Student: The target is the ribosomal silencing factor RsfS from Chloroflexota: MAKARKAAADADRSALDVARRIVELAEDKKAADIVLLDLGGLTTLADYFVVCSGGSERQLDAIANGIVGGMRDEKIRPFGREGTPASHWVLVDFGIVIVHIFTPPEREFYQLEKHWSEAKTVLRVQ

The starting minibinder is: MSEEERRRRKLRKLLEDIEELLEIIKEKIKERMESSDYSEEAVQSLRRIGEVLERMKESVKEQLQ

Backbone model:
């Protein structure tokens, strides 16, 4: 399946530019251990993951809202937001970039980054 | 080995990785449903995350056709 699902406002911006902006927005909300992963074009749904941590349910919510609000100001809306702070894993689906926000215990439990063993780390903050 | 065969090997590994993660999520859902602090919201949250991963899995399977 071709990568047809892109945010409508993303036609003129690269996926990397969108992913880097999301990293900045996560930093603004004090997300910890931010990792940008290049998925290597192995799935047609996404090119990048942004993975980060928040220390509490309230901070997970703040990080997600900061990212969604900041990207909305730039005319980029997610296809969906799944997960709630209560599950300690929030997923924000921007199409070619997917954001994963965990509390540290849940991040350690799922080891999402390990399950994309062929992905390359583009950057790590902190 | 050809570039196409390297790509297919990576796709098979990714498929295995996603399947493993989905099983971990299924087990976590079961654990939360049996917990004294059960939350329907948390369980449905994990189910919806699992649905996103299922779509990624199907995308990988299509490329292996």
């Amino acid at each position: 399946m071709a990568k047809a699902r892109k945010a409508a406002a993303d036609a003129d911006r690269s996926a990397l530019d969108v992913a880097r902006r999301i990293v900045e927005l996560a930093e603004d909300k004090k997300a910890a251990d931010i990792v940008l992963l290049d998925l290597g074009g192995l799935t047609t749904l996404a090119d990048y993951f942004v993975v980060c941590s928040g220390g509490s349910e309230r901070q997970l919510d703040a990080i997600a809202n900061g990212i969604v609000g900041g990207m909305r100001d730039e005319k980029i809306r997610p296809f969906g937001r799944e997960g709630t702070p209560a599950s300690h894993w929030v997923l924000v689906d921007f199409g070619i970039v997917i954001v994963h926000i965990f509390t540290p215990p849940e991040r350690e439990f799922y080891q999402l980054e390990k399950h994309w063993s062929e992905a390359k780390t583009v950057l790590r903050v902190q | 080995m050809s570039e196409e065969e390297r790509r297919r090997r990576k796709l098979r590994k990714l498929l295995e990785d996603i399947e493993e993660l989905l099983e971990i999520i299924k087990e976590k859902i079961k654990e939360r449903m049996e917990s004294s602090d059960y939350s329907e919201e948390a369980v449905q949250s994990l189910r919806r995350i699992g649905e996103v991963l299922e779509r990624m899995k199907e995308s990988v399977k299509e490329q292996l056709q």

Every structure and outcome discussed here is a computational prediction, not a measurement. What does the binder mutation E20K do in the first round?

Tutor: It ranks far worse than the start. On the binder's first helix, E20 rests against target H115, which lysine hardly reaches. Binder R32 also loses its salt bridge to target E106, so reversing the charge may unsettle more than its immediate surroundings.

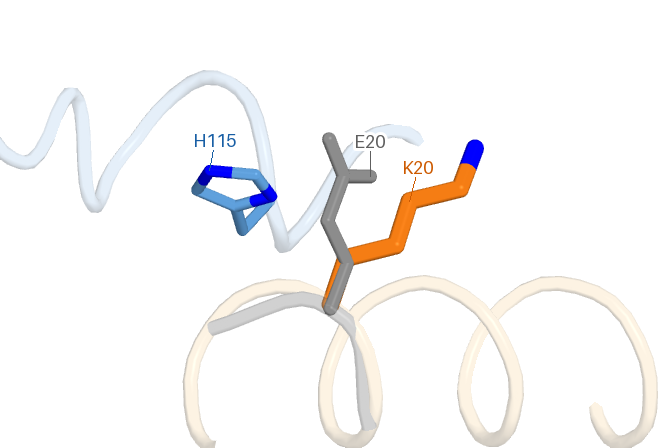
E20K beside target H115, with the old side chain gray, the new one orange and target residues blue. In every panel, a dashed line is a polar contact in that particular model; the discussion ignores those that don't recur across predictions.

Student: What about L14M, on the same helix?

Tutor: The ranking is about the same. Methionine, also hydrophobic, lies against target L42 and W116 just as leucine does. Binder V60 gains contact with target T43 without evident benefit, so L14 stays.

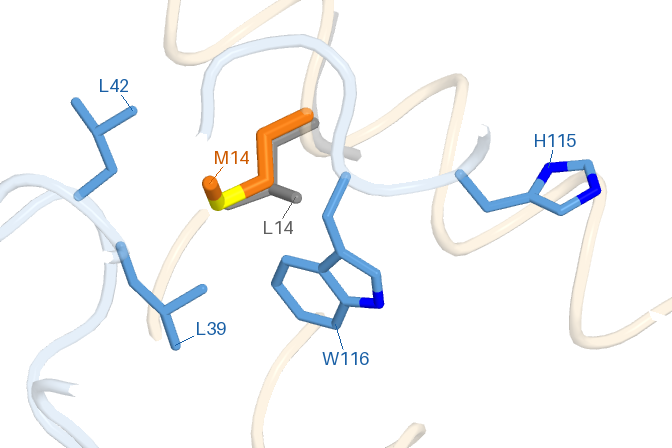
L14M among target L39, L42, H115 and W116.

Student: And D17L+L21V?

Tutor: That pair ranks far worse. In the starting binder, D17 touches target H115 and hydrogen-bonds to S117, while binder L21 nestles against target Y110, H115 and W116. The mutant cannot be placed reliably. Losing a polar group or shortening a hydrophobic side chain could each be responsible.

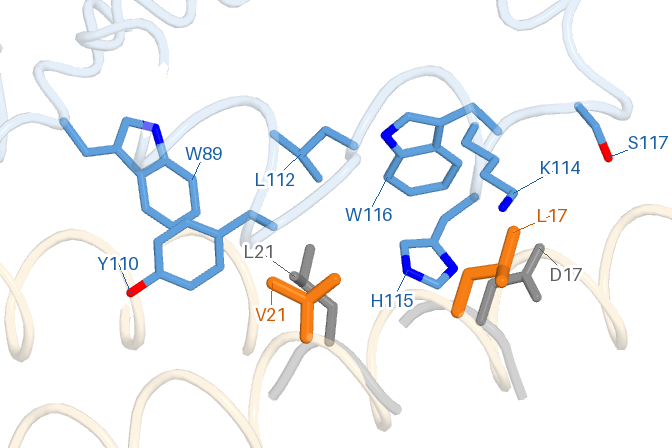
D17L+L21V with target W89, Y110, H115, W116 and S117.

Student: How does K10G+I18L fare?

Tutor: It is predicted to impair binding severely. Glycine gives up most of binder K10's contact with target L42 and E118, and may loosen the first helix. Position 18 still meets target W116, but binder L14, L21 and M56 lose contact with target L42, Y110 and W116, respectively. Neither mutation can be blamed alone.

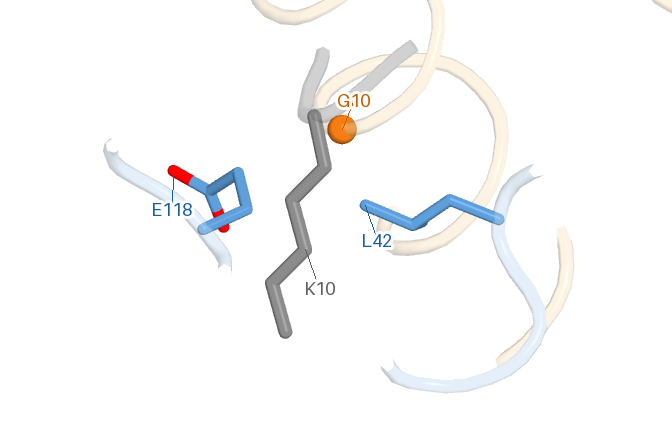
K10G near target L42 and E118.

Student: What happens with I24E+S59D?

Tutor: It ranks worse, so the start remains the best design so far. Binder I24 lies against target F109 and Y110. Glutamate keeps F109 and hydrogen-bonds to target H115 but loses Y110, perhaps because a charge suits this aromatic patch poorly. On the binder's second helix, D59 retains serine's hydrogen bonds to target T43 and T44 and adds packing against T44 and L45.

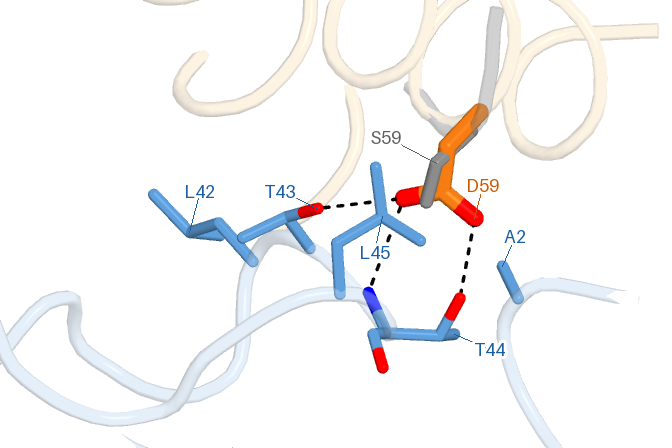
S59D with target L42, T43, T44 and L45.

Student: What does L21Q do?

Tutor: This design ranks far worse. The binder adopts a different pose, with glutamine against target W89 instead of Y110, H115 and W116. That ring-lined surface probably needs a nonpolar partner to hold the first helix in place.

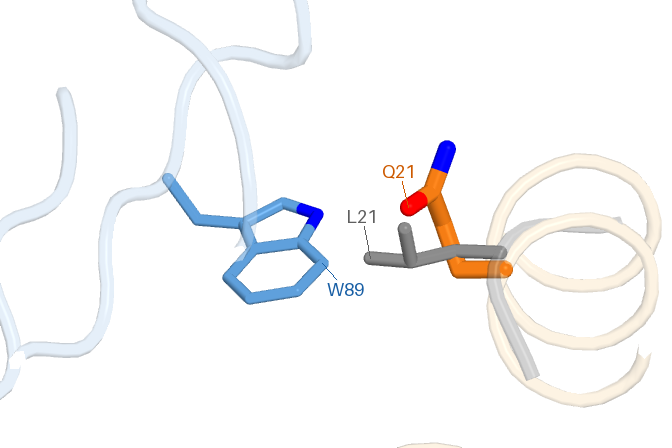
L21Q near target W89, with the old binder overlaid on the new pose.

Student: And D17F?

Tutor: Predicted binding is greatly impaired, and no dependable pose emerges. Phenylalanine is bulky and cannot reproduce aspartate's hydrogen bond to target S117, which suggests that a small polar side chain matters here.

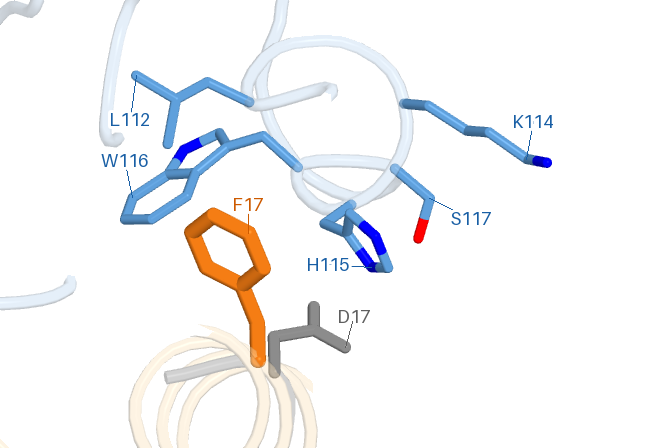
D17F with target L112, K114, H115, W116 and S117.

Student: How does the round with I24L+S59D go?

Tutor: It ranks better and becomes the best design so far. Binder L24 keeps both target F109 and Y110, while D59 again hydrogen-bonds to target T43 and T44 and fits against T44 and L45. Binder E41 also gains a hydrogen bond to target T84. Comparison with I24E+S59D shows that leucine is preferred to glutamate at 24, but does not tell us which mutation drives the gain over the start.

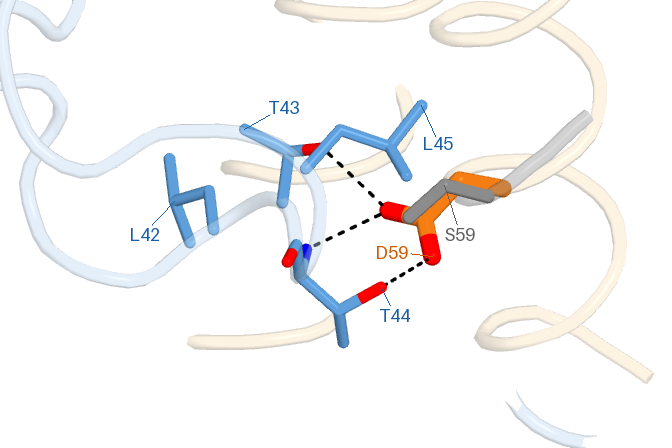
S59D beside target L42, T43, T44 and L45.

Student: With both carried forward, what does M56F do?

Tutor: It is predicted to improve binding, and it is kept. On the binder's second helix, methionine contacts target L45, F49, I98 and W116. Phenylalanine holds all of these and also reaches T43 and A46. Its broad, rigid ring probably fills this largely hydrophobic pocket more completely.

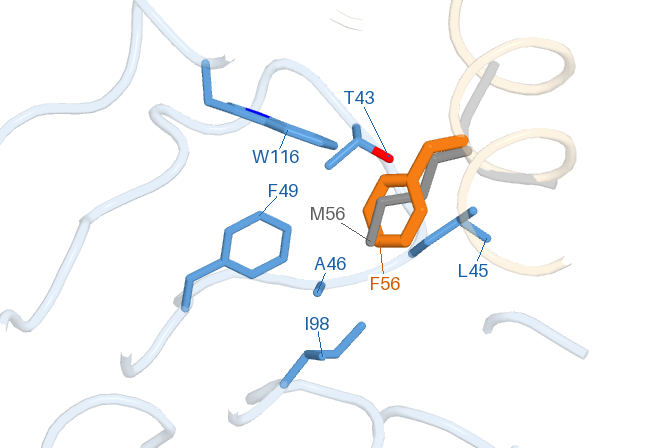
M56F among target T43, L45, A46, F49, I98 and W116.

Student: Building on that design, what about L14Y?

Tutor: It ranks worse. Tyrosine keeps target L42 and W116, adds L39 and E118, and hydrogen-bonds to the L39 backbone. However, binder R7 loses its bond to target G41, and binder L53 and F56 lose target W116 and T43, respectively. Making room for the ring may cost more than it gains.

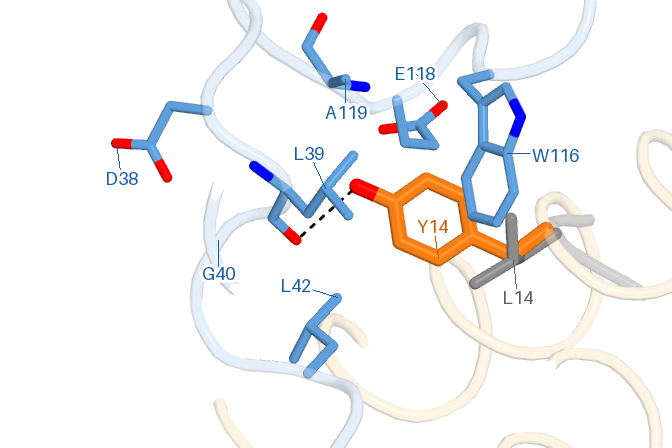
L14Y with target L39, L42, W116 and E118.

Student: What follows from K28L?

Tutor: A far worse ranking. From the binder's first helix, K28 forms a salt bridge with target E106 and lies along F109 and Y110. Leucine retains only Y110, and binder R32 lets go of target S87 too. The missing positive charge is a likely cause.

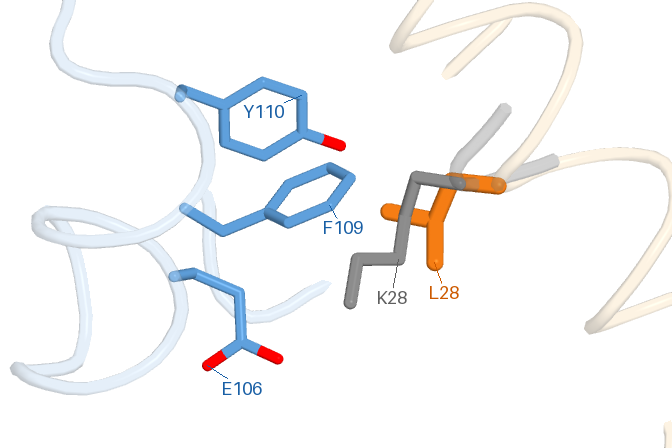
K28L beside target E106, F109 and Y110.

Student: And R7Y?

Tutor: Predicted binding is essentially unchanged, so R7 stays. Near the start of the first helix, tyrosine preserves contact with target L42 but drops the hydrogen bond to the G41 backbone. That bond seems dispensable, although shifts in binder L21's contacts could compensate.

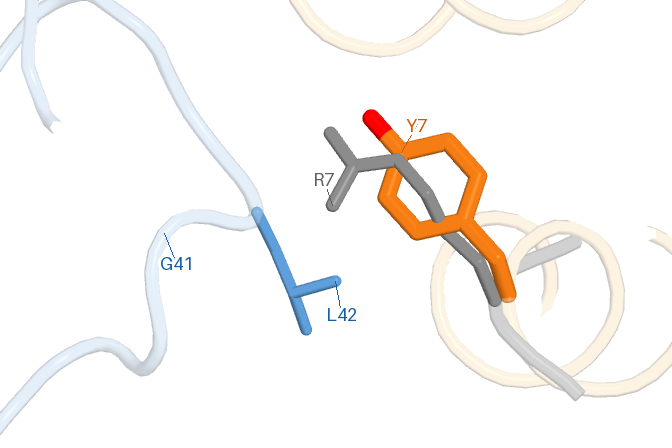
R7Y near target G41 and L42.

Student: How does R32K compare?

Tutor: It ranks level with the best design so far and is not adopted. Binder R32, late in the first helix, hydrogen-bonds to the target backbone at A86 and S87 and forms a salt bridge with E106. Lysine merely grazes A86. The contacts do not explain why losing so much costs so little.

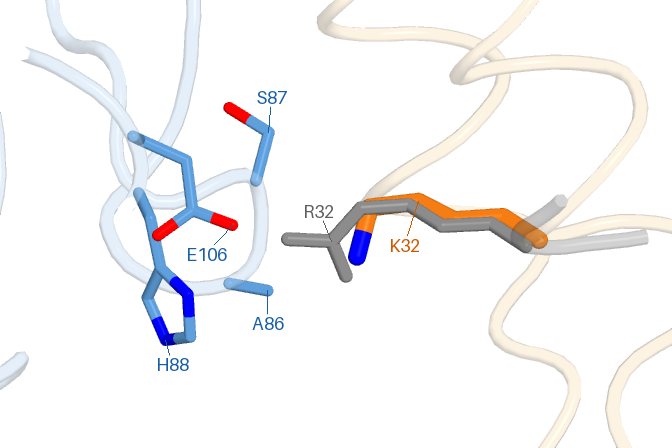
R32K with target A86, S87, H88 and E106.

Student: What about S39N+V52A?

Tutor: The ranking hardly moves, and neither is kept. Binder position 39, in a loop, only brushes target A86 with either side chain. On the second helix, alanine gives up most of valine's contact with target L91, suggesting that this contact contributes little.

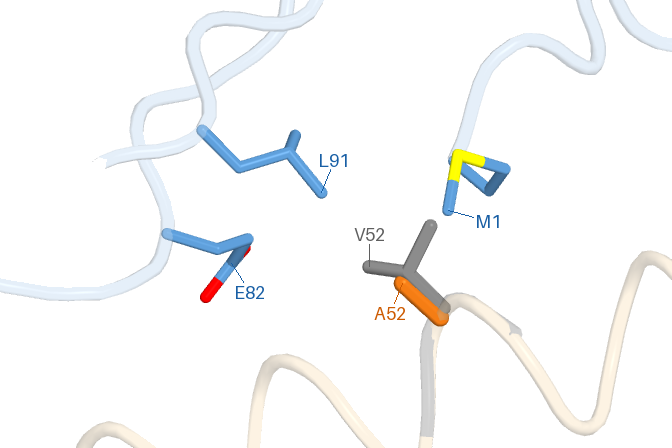
V52A near target E82 and L91.

Student: What does K28R+R48G do?

Tutor: It ranks about the same and is set aside. Arginine at 28 preserves the salt bridge to target E106 and the contacts with F109 and Y110. Glycine removes binder R48's salt bridge from the second helix to target E82, a loss that appears tolerable in this pairing.

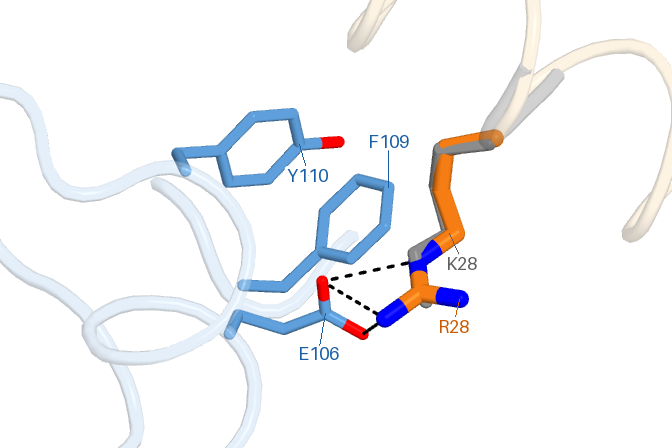
K28R beside target E106, F109 and Y110.

Student: And D17R+Q63K?

Tutor: Together they are predicted to impair binding. Arginine at 17 still touches target H115 but loses W116 and the hydrogen bonds to S117. Near the end of the binder's second helix, lysine trades glutamine's hydrogen bond to the target L42 backbone for packing against L42 and T43. Either could hurt, though the result agrees with the earlier replacements of D17.

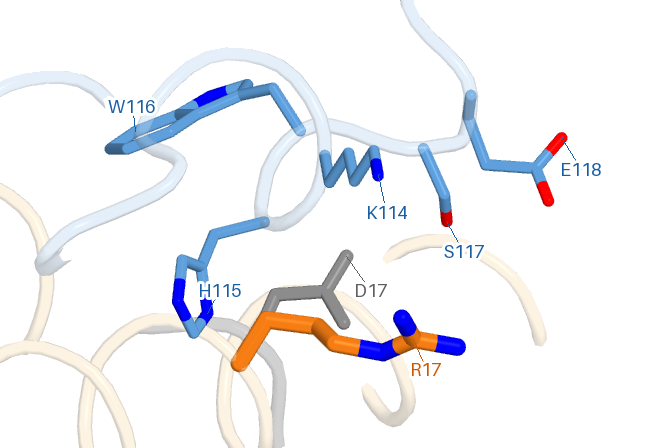
D17R with target K114, H115, W116, S117 and E118.

Student: How does K28R+R32Q fare?

Tutor: There is no clear change in rank, so the best design so far stands. Binder Q32 has no lasting contact with the target, while binder R28 keeps target E106 and F109. Alongside K28L and R32K, this suggests that position 28 is the more important partner for E106.

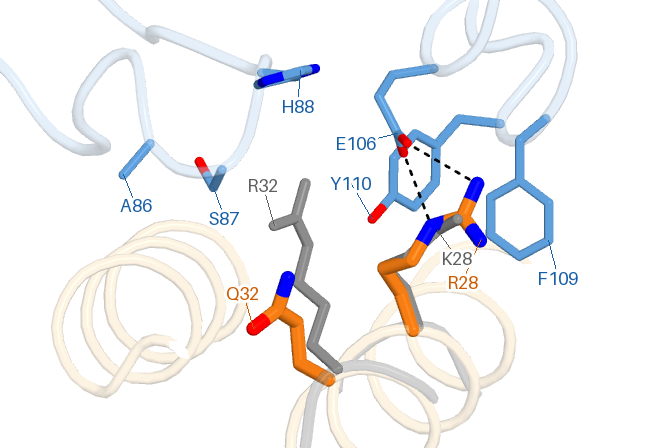
K28R+R32Q with target A86, S87, E106, F109 and Y110.

Student: What about R55Y?

Tutor: It ranks much the same and is not kept. Both side chains only skim target L45 from the second helix, so this position probably has little influence. Binder L21 exchanges target Y110 for L112, H115 and W116 without apparent benefit.

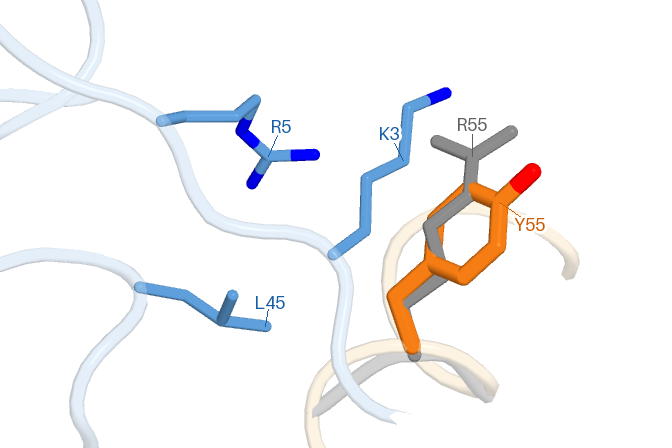
R55Y near target K3, R5 and L45.

Student: Which design is best overall?

Tutor: The one carrying I24L+M56F+S59D, which ranks far better than the start and has a confidently predicted interface: MSEEERRRRKLRKLLEDIEELLELIKEKIKERMESSDYSEEAVQSLRRIGEVLERFKEDVKEQLQ

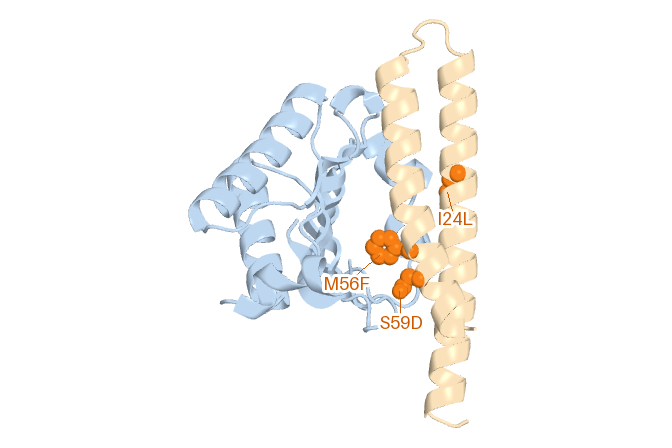
The final complex, with the target pale blue, the binder pale orange and side chains that differ from the start as orange spheres.

Student: So what does this target want from a binder?

Tutor: The predictions favor two helices presenting a hydrophobic face with a few well-placed polar groups. Phenylalanine at binder position 56, against target L45, F49, I98 and W116, is the only gain traced to a single mutation. Leucines at binder 21 and 24 suit the aromatic surface around target Y110, and leucine or methionine at 14 suits target L42 and W116.

Among polar binder residues, they favor aspartate at 17 for target S117 and lysine or arginine at 28 for target E106. Aspartate at 59 fits the target's T43 and T44 loop, though its separate contribution is unknown. Binder positions 7, 32, 39, 48, 52 and 55 tolerate the mutations tried, some only examined in pairs.

The predictions argue against tyrosine at 14, bulky replacements at 17, lysine at 20, polar side chains at 21 or 24, and losing the charge at 28. They also favor keeping binder K10 and I18 over K10G+I18L.